# Shaping a minibinder for a bacterial DUF1854 protein

The target is a bacterial protein containing a DUF1854 domain, and the sequence used may be just one domain of it. The site is a surface of strands and loops with exposed hydrophobic, polar and positively charged side chains.

Target sequence: MSLYLNPQNLHIEKASDGTLRATIEGNRCGIHVEVLRAFPISSGEKDLVLRDGGGKELGILADLQGVESAQCNLLQASLANRYFLPKITKINSIFERFGSALWDVETDRGATQITTKALHEAIYEVTPTRFMLRDTEENRYEIPDLSALDEGSRQRFSGKV

Starting binder, 71 residues: SSFPQQIVKVFAKRMVEDYEEKRKKGKISSKKLEKIEKLAKETLKKAKDVKSIPEADELLDELDEKIYKLN

A model of the two together, with the target as the first chain:
């Protein structure tokens, strides 16, 4: 049975290890909290299921109305991390300086600019043609198939990675 | 903003952050950091006119040189 939460009785905080902790009514708590959409097709920030790291459902937040702004930011970041994995379709430029890089890319979610630390730290090779990219804010991006990118993109990536 | 302008913005900010870490370690004074922040702010104002990656790179080199010349 799902419990709809009163946002006034919910406290969300980020633990030192970067995971979320939730406290409900001051006496129910969960660690390693995940935020999920109860209705993934309808998407957005409605009917958000809070679940602890052991899979126990803590409750459902009907929407973000009445949630304090810092807590709202934490919930939105968790939701974005879970449901947002842009796929890079073109690499226009990579500029590297001071152990960081700025990427000018096109993705299936639109054109964007990505800031990363040193490329060898920011890029994970999943297969010889599939790569994951992590920006300085811990957002993730995917190159699903490097061989499918245009020649310019492949050359820019190979020349830096 | 354009990609060359974003280069200046991102890396000028990174330079200030690196010097702030030096101040926390006692390697530079708070007064010197204040001067560095003013130089970075001036560089960011020039960034609005940057139209190419080489121009962005040159602006960052100029900022670095100005910081090096501080007393």
């Amino acid at each position: 049975m799902s419990l709809y939460l009163n946002p006034q009785n919910l406290h969300i905080e980020k633990a030192s290890d970067g995971t979320l902790r939730a406290t409900i009514e001051g006496n129910r708590c969960g660690i390693h909290v995940e935020v999920l959409r109860a209705f993934p097709i309808s998407s957005g920030e409605k009917d958000l299921v809070l679940r602890d790291g052991g899979g126990k459902e803590l409750g459902i937040l009907a929407d973000l109305q009445g949630v304090e702004s810092a807590q709202c930011n934490l919930l939105q970041a968790s939701l974005a991390n879970r449901y947002f994995l842009p796929k890079i379709t073109k690499i226009n430029s990579i500029f590297e300086r001071f152990g960081s890089a700025l990427w000018d890319v096109e993705t299936d979610r639109g054109a964007t600019q990505i800031t990363t630390k040193a490329l060898h730290e920011a890029i994970y090779e999943v297969t010889p043609t599939r790569f994951m990219l992590r920006d300085t804010e811990e957002n993730r991006y995917e190159i699903p198939d490097l061989s499918a990118l245009d020649e310019g993109s492949r050359q820019r990536f190979s020349g830096k990675v | 903003s354009s990609f060359p302008q974003q280069i200046v913005k991102v890396f000028a900010k990174r330079m200030v952050e690196d010097y702030e870490e030096k101040r926390k370690k006692g390697k530079i004074s708070s007064k010197k950091l204040e001067k560095i922040e003013k130089l970075a702010k001036e560089t960011l104002k020039k960034a609005k006119d940057v139209k190419s990656i080489p121009e962005a790179d040159e602006l960052l080199d100029e900022l670095d040189e100005k910081i090096y010349k501080l007393n």

All structures here are computer models, and the effects on binding are predictions drawn from them, not measurements. Each trial changes the reference, meaning the best design so far.

## Helices 1 and 3 against the strands

What happens when the binder receives F3N and D57R? Predicted binding is far weaker, and the variant has no reliable pose. In the reference, binder Phe3 on helix 1 lies across the target's Ser93, Phe95, Leu102, Trp103, Asp104 and Gln113. Binder Asp57, on helix 3, forms a salt bridge with target Arg97. Asparagine offers little hydrophobic surface, and arginine would face a like charge, so either change could be responsible.

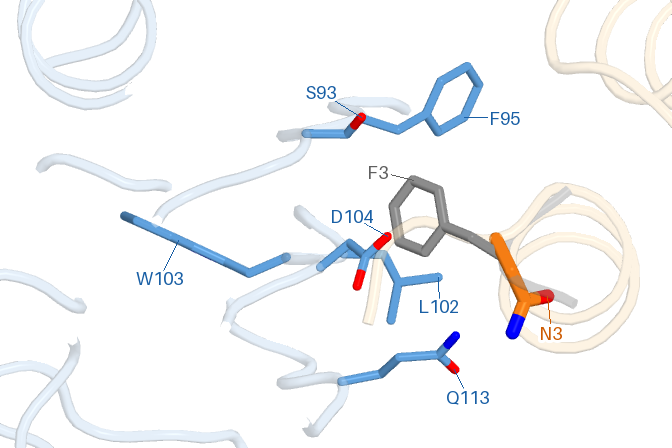
F3N on the earlier pose near target Phe95, Leu102 and Trp103, with the old side chain gray, the new one orange and target residues blue. Only one of the repeated predictions is pictured each time, with dashes for its possible hydrogen bonds; the text goes by what most predictions agree on, which may be fewer bonds.

How does the combination F3W, Q6V and L60F fare? It is predicted to diminish binding sharply. The model cannot place this binder with confidence. Tryptophan enlarges the ring at position 3, valine shortens the side chain that touches target Leu102 and Gln113, and phenylalanine adds bulk against target Arg97. Crowding is plausible, but the three effects cannot be separated.

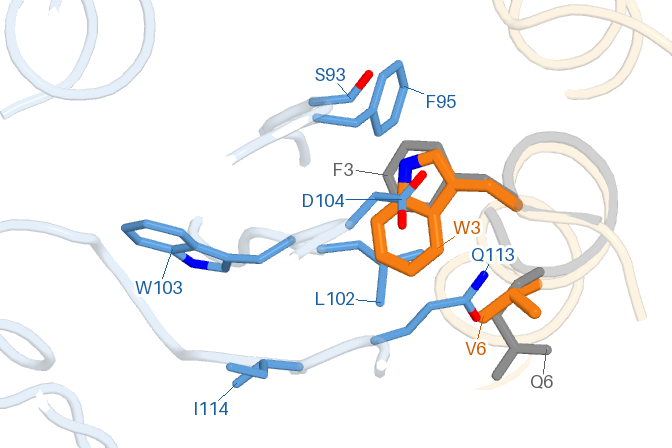
F3W and Q6V laid onto the earlier pose, near target Phe95, Leu102 and Gln113.

What does Q6N do alone? It is predicted to be helpful, and Asn6 joins the reference. Binder Gln6 rests against target Leu102 and Gln113. Asparagine, one carbon shorter, gives up Leu102 but adds a hydrogen bond to Gln113. The shorter reach probably positions the amide better for its partner.

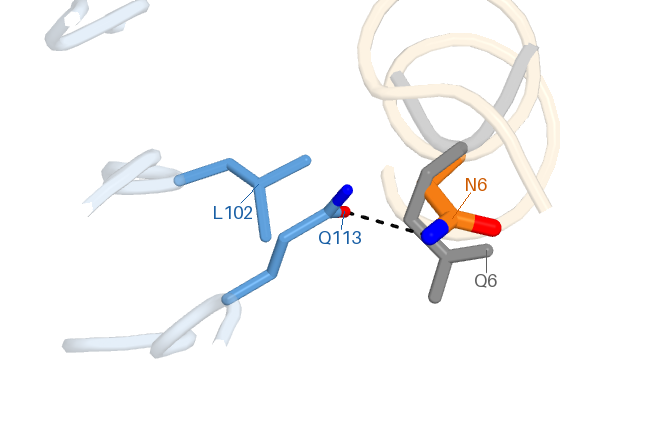
Q6N beside target Leu102 and Gln113.

What follows from F11V on helix 1? Predicted binding becomes much weaker. Binder Phe11 spans target Phe95, Arg97, Phe98, Ser100, Ala101 and Leu102, whereas valine reaches only Phe98. The binder also loses Arg14's hydrogen bond to Ser100 and Leu60's contact with Arg97. New contacts, from binder Ile7 to Leu102 and binder Asp64 to Phe98, apparently cannot make up for so short a side chain.

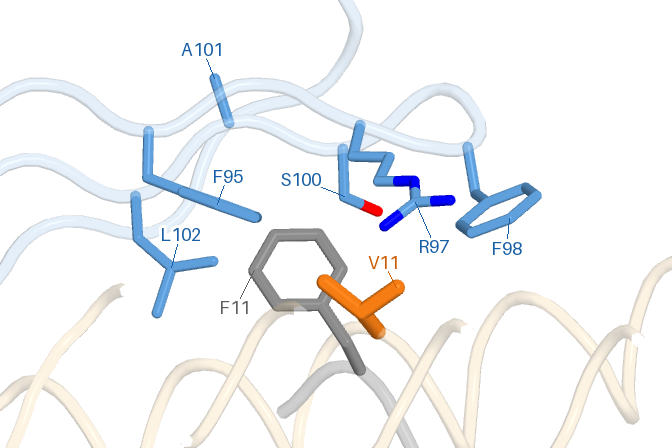
F11V among target Phe95, Arg97, Phe98 and Leu102.

What about M15L, one helical turn along? This change is predicted to be harmless but brings no clear gain, so the reference keeps Met15. Both side chains lean on target Phe98, which suggests that either medium-sized hydrophobic residue can serve here.

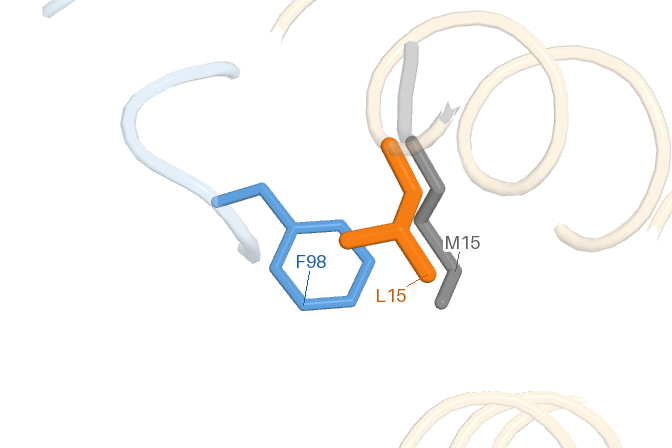
M15L next to target Phe98.

## Helix 3 beside target Phe95 and Arg97

How do I53T and L60H affect the design? Together they are predicted to be very harmful, and no dependable pose emerges. In the reference, binder Ile53 touches target Phe95, and binder Leu60 touches both Phe95 and Arg97. Both replacements are more polar, so they may cover the aromatic ring less well, though their separate costs are unknown.

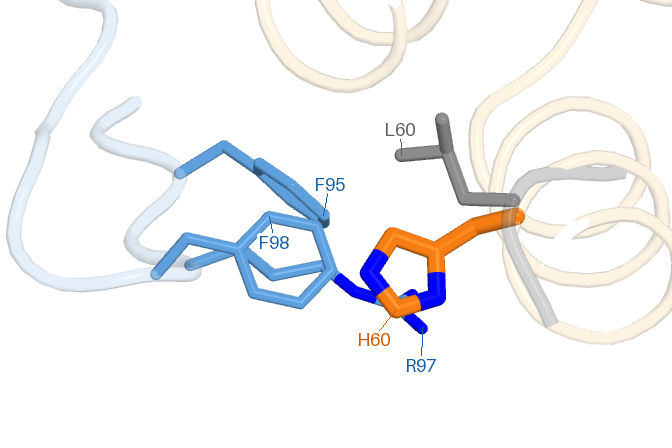
L60H laid onto the earlier pose, near target Phe95, Arg97 and Phe98.

What is the effect of D57Y with E58K? Predicted binding falls steeply, leaving the binder's placement uncertain. Tyrosine removes the charge that binder Asp57 offers target Arg97 and puts a large ring in its place. Binder Glu58 has no steady contact, which makes position 57 the likelier cause, although lysine also adds positive charge near the target's arginine.

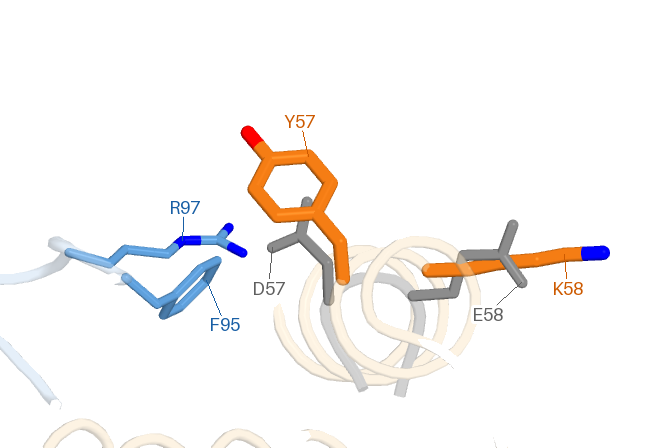
D57Y and E58K with target Phe95 and Arg97.

And if the changes are D57E and L60W? The pair is predicted to diminish binding greatly, and the model settles on no trustworthy complex. Glutamate keeps the negative charge at binder position 57 but moves it outward, while tryptophan needs much more room than leucine beside target Phe95 and Arg97. Retaining the charge is not enough in this combination, perhaps because the fit is tight.

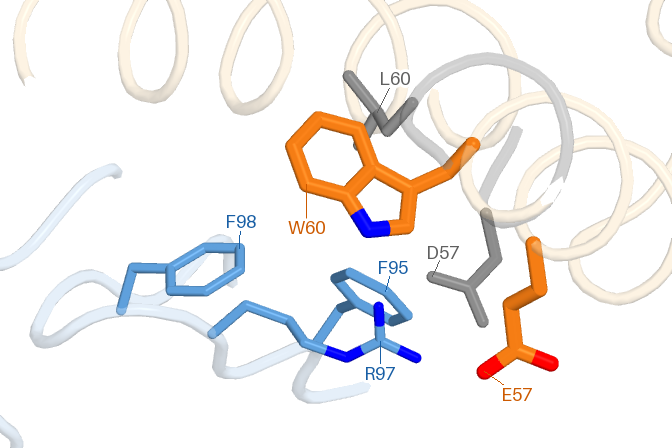
D57E and L60W beside target Phe95, Arg97 and Phe98.

## Helix 1 and the contacts around it

What comes of N6I, I7V and R14K together? Predicted binding is weaker. Binder Ile6 touches target Leu102 and Gln113 but cannot make asparagine's hydrogen bond. Binder Val7 keeps target Phe95 and adds Leu102. Binder Lys14 merely rests on target Phe98 and Ser100, where Arg14 hydrogen-bonds to the Phe98 backbone and to Ser100. Trading hydrogen bonds for simple contact may explain the decline.

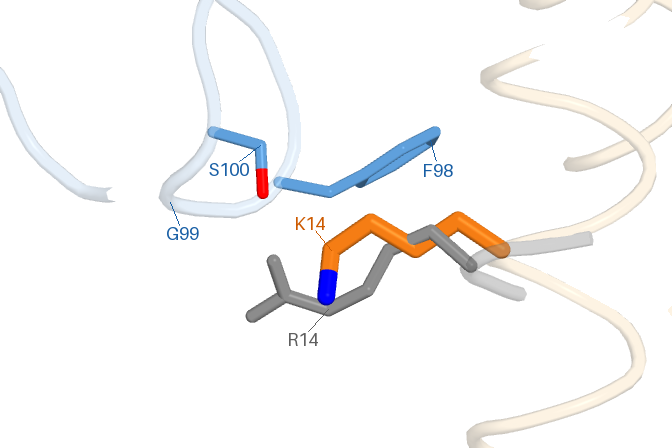
R14K near target Phe98, Gly99 and Ser100.

How does F3Q perform by itself? It is predicted to be very harmful, with no convincing pose. This trial isolates binder position 3, where the phenyl ring covers the patch around target Phe95, Leu102 and Trp103. A flexible, polar glutamine probably cannot replace that flat hydrophobic surface.

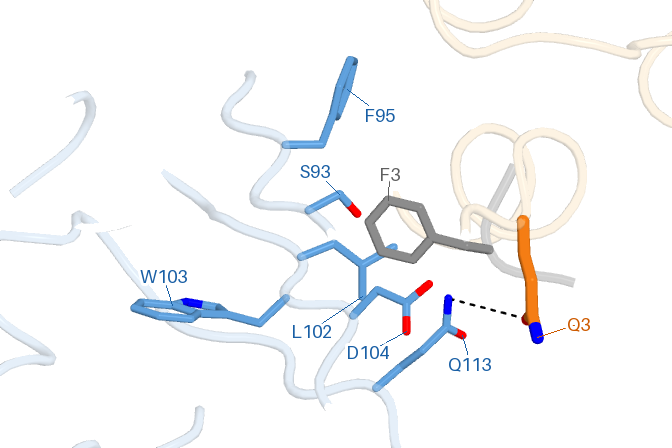
F3Q with target Ser93, Phe95, Leu102, Trp103, Asp104 and Gln113.

What do S2N and R14S bring? They are predicted to boost binding, and both enter the reference. In the loop before helix 1, binder Ser2 only grazes target Gln113, whereas the longer Asn2 hydrogen-bonds to it. Binder Ser14 gives up arginine's hydrogen bonds and just brushes target Ser100 and Lys117.

Elsewhere, binder Phe11 loses target Leu102, binder Met15 loses Phe98, and a backbone hydrogen bond with Arg97 passes from binder Asp57 to Leu60. The new bond to Gln113 may help, as may removing a positive charge near Lys117, but neither change is tested alone.

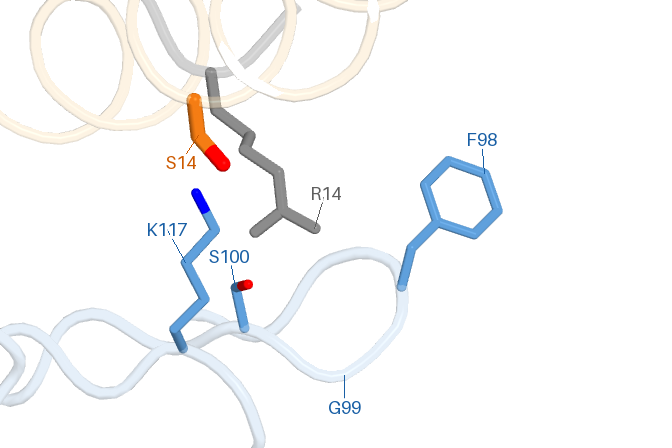
R14S near target Phe98, Ser100 and Lys117.

Where do F3W, I7V and D57N lead? Predicted binding is far weaker, and the binder cannot be confidently docked. Tryptophan again enlarges binder position 3, and valine trims a side chain that touches target Phe95. Asparagine keeps roughly the shape of binder Asp57 but cannot form its salt bridge with target Arg97. A pose survives I7V in an earlier trial, so the other two changes are the stronger suspects.

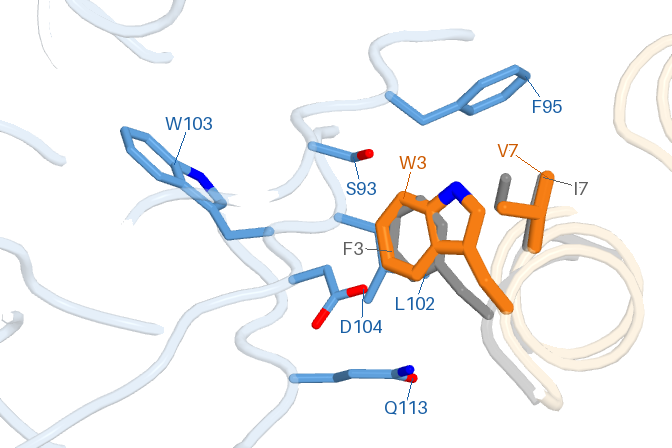
F3W and I7V near target Phe95, Leu102 and Trp103.

## The middle of the interface and its edges

How does the design respond to F11M, M15L and D64E? Predicted binding is stronger, and all three are carried forward. Binder Met11 keeps phenylalanine's contacts with target Phe95, Arg97, Ser100 and Ala101 and adds Phe98. Binder Leu15 restores a contact with Phe98. Binder Glu64, longer than the aspartate that hardly reaches Arg97, forms a salt bridge with it and also touches Phe98.

Binder Ser14 now hydrogen-bonds to the Phe98 backbone and Ser100, and the backbone bond with Arg97 returns from Leu60 to Asp57. The binder seems to close more snugly around this target loop. M15L alone is neutral in an earlier design, but the credit here belongs to the set.

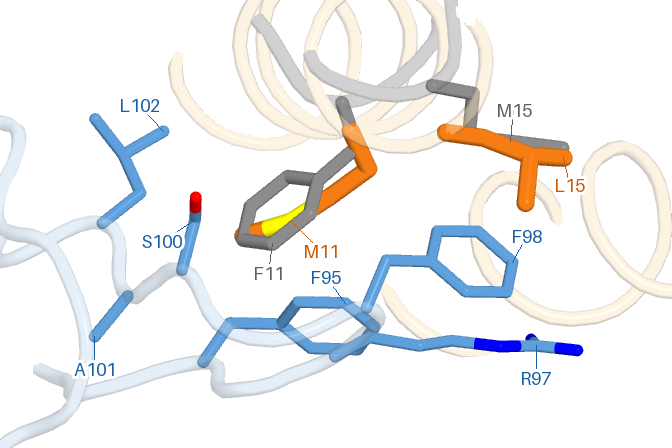
F11M and M15L around target Phe95, Arg97, Phe98 and Ser100.

What results from K9I and D18N on helix 1? They are predicted to diminish binding severely. Binder position 9 has no steady target contact before or after, and binder Asn18 gains a hydrogen bond to the backbone of target Phe98, which Asp18 scarcely touches. The contacts do not explain the loss, and an added hydrogen bond evidently does not guarantee a better design.

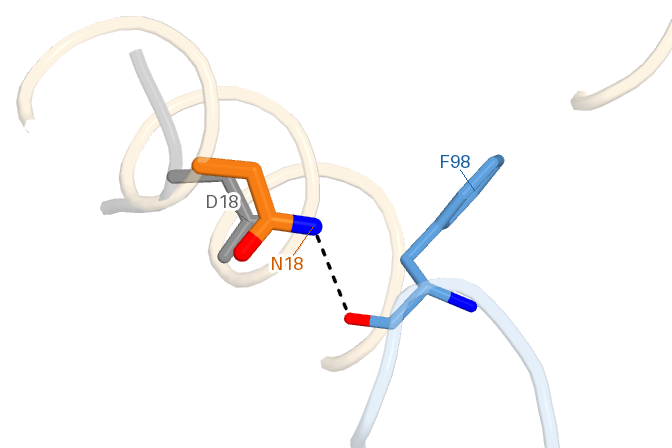
D18N beside target Phe98.

What happens with F3M and D57P? Predicted binding is weaker. Binder Met3 keeps target Leu102, Asp104 and Gln113 but loses Ser93, Phe95 and Trp103. Binder Pro57 still touches Phe95 but loses both the salt bridge and the backbone hydrogen bond with Arg97, and binder Ile53 leaves Phe95. Methionine seems only a partial substitute for the ring, and proline may also distort helix 3.

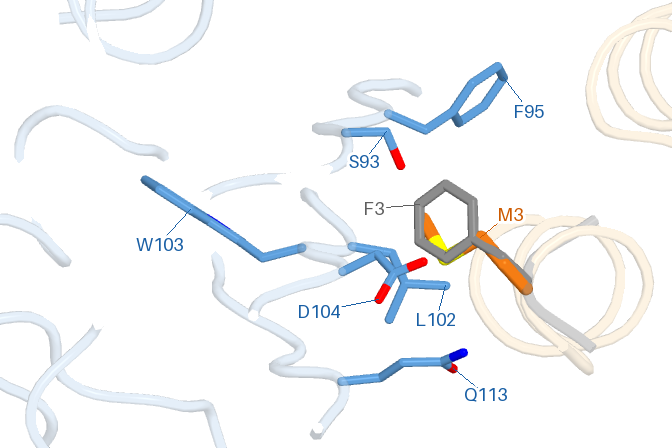
F3M near target Phe95, Leu102, Asp104 and Gln113.

What does L60R do on its own? It is predicted to be highly harmful, and the model finds no reliable arrangement. Binder Leu60 now sits against target Phe95, Arg97 and Phe98. Arginine brings a long, positively charged side chain between aromatic rings and beside another arginine, probably spoiling both the fit and the charge balance.

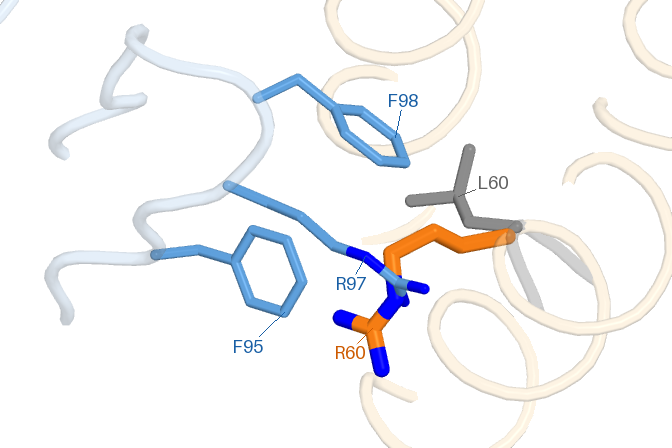
L60R laid onto the earlier pose, near target Phe95, Arg97 and Phe98.

How about E55Q on helix 3? Predicted binding is essentially unchanged, and the reference keeps Glu55. Neither side chain at this binder position makes steady contact with the target, so this particular charge appears to matter little.

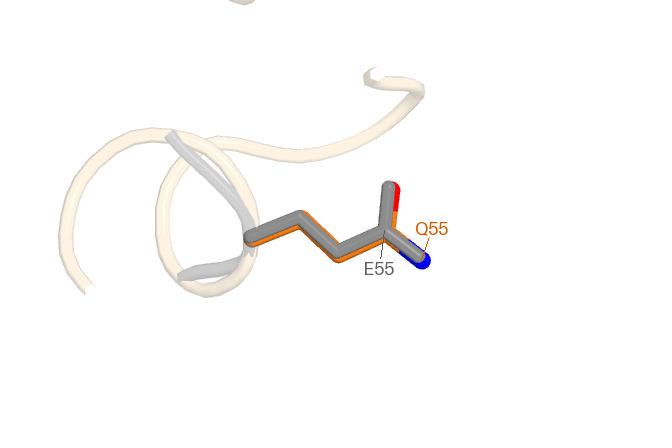
E55Q, with no target residue close enough to be drawn.

What is the outcome of N6Y, L60N and D61S? The combination is predicted to diminish binding drastically, and no credible pose remains. Tyrosine replaces the small binder amide that bonds to target Gln113, asparagine makes binder position 60 polar, and serine removes binder Asp61's salt bridge with target Arg97. Any of these could contribute.

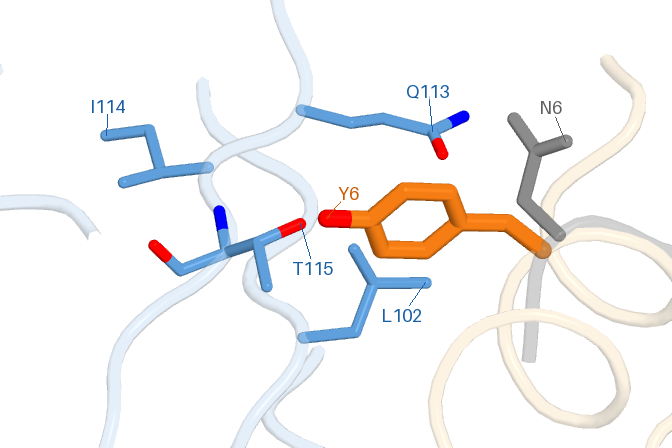
N6Y laid onto the earlier pose, near target Leu102, Gln113 and Thr115.

## What the target asks of a binder

The best design carries S2N, Q6N, F11M, R14S, M15L and D64E. Its predicted binding is far stronger than the starting binder's, and its interface is modelled with confidence.

Its sequence: SNFPQNIVKVMAKSLVEDYEEKRKKGKISSKKLEKIEKLAKETLKKAKDVKSIPEADELLDELEEKIYKLN

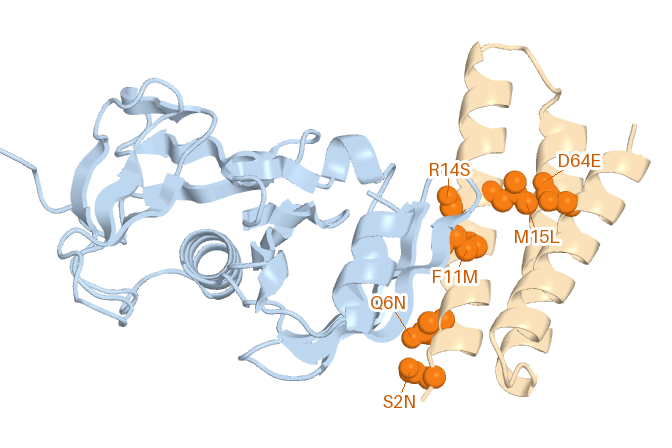
The whole final complex, with the target pale blue, the binder pale orange and the side chains that differ from the start as orange spheres.

The predictions favor hydrophobic cover over target Phe95, Phe98 and Leu102. The clearest needs are phenylalanine at binder position 3, leucine at 60 and a side chain with enough reach at 11, such as methionine or phenylalanine. Binder Ile7, Val10, Leu15 and Ile53 complete that surface.

Around it, the predictions favor matched polar partners. Binder Asn2 and Asn6 hydrogen-bond to target Gln113, and binder Ser14 bonds to the Phe98 backbone and Ser100. Binder Asp57, Asp61 and Glu64 surround target Arg97 with negative charge, while binder Glu17 pairs with target Lys117.

The changes to avoid are a polar residue at binder position 3, a short one like valine at 11, and arginine at 60. Larger rings at 3 or 60, polar residues at 60 and replacements of Asp57 also accompany weaker predicted binding, though only in combinations. The pairing of K9I with D18N is disfavored too, for reasons the modelled contacts do not reveal.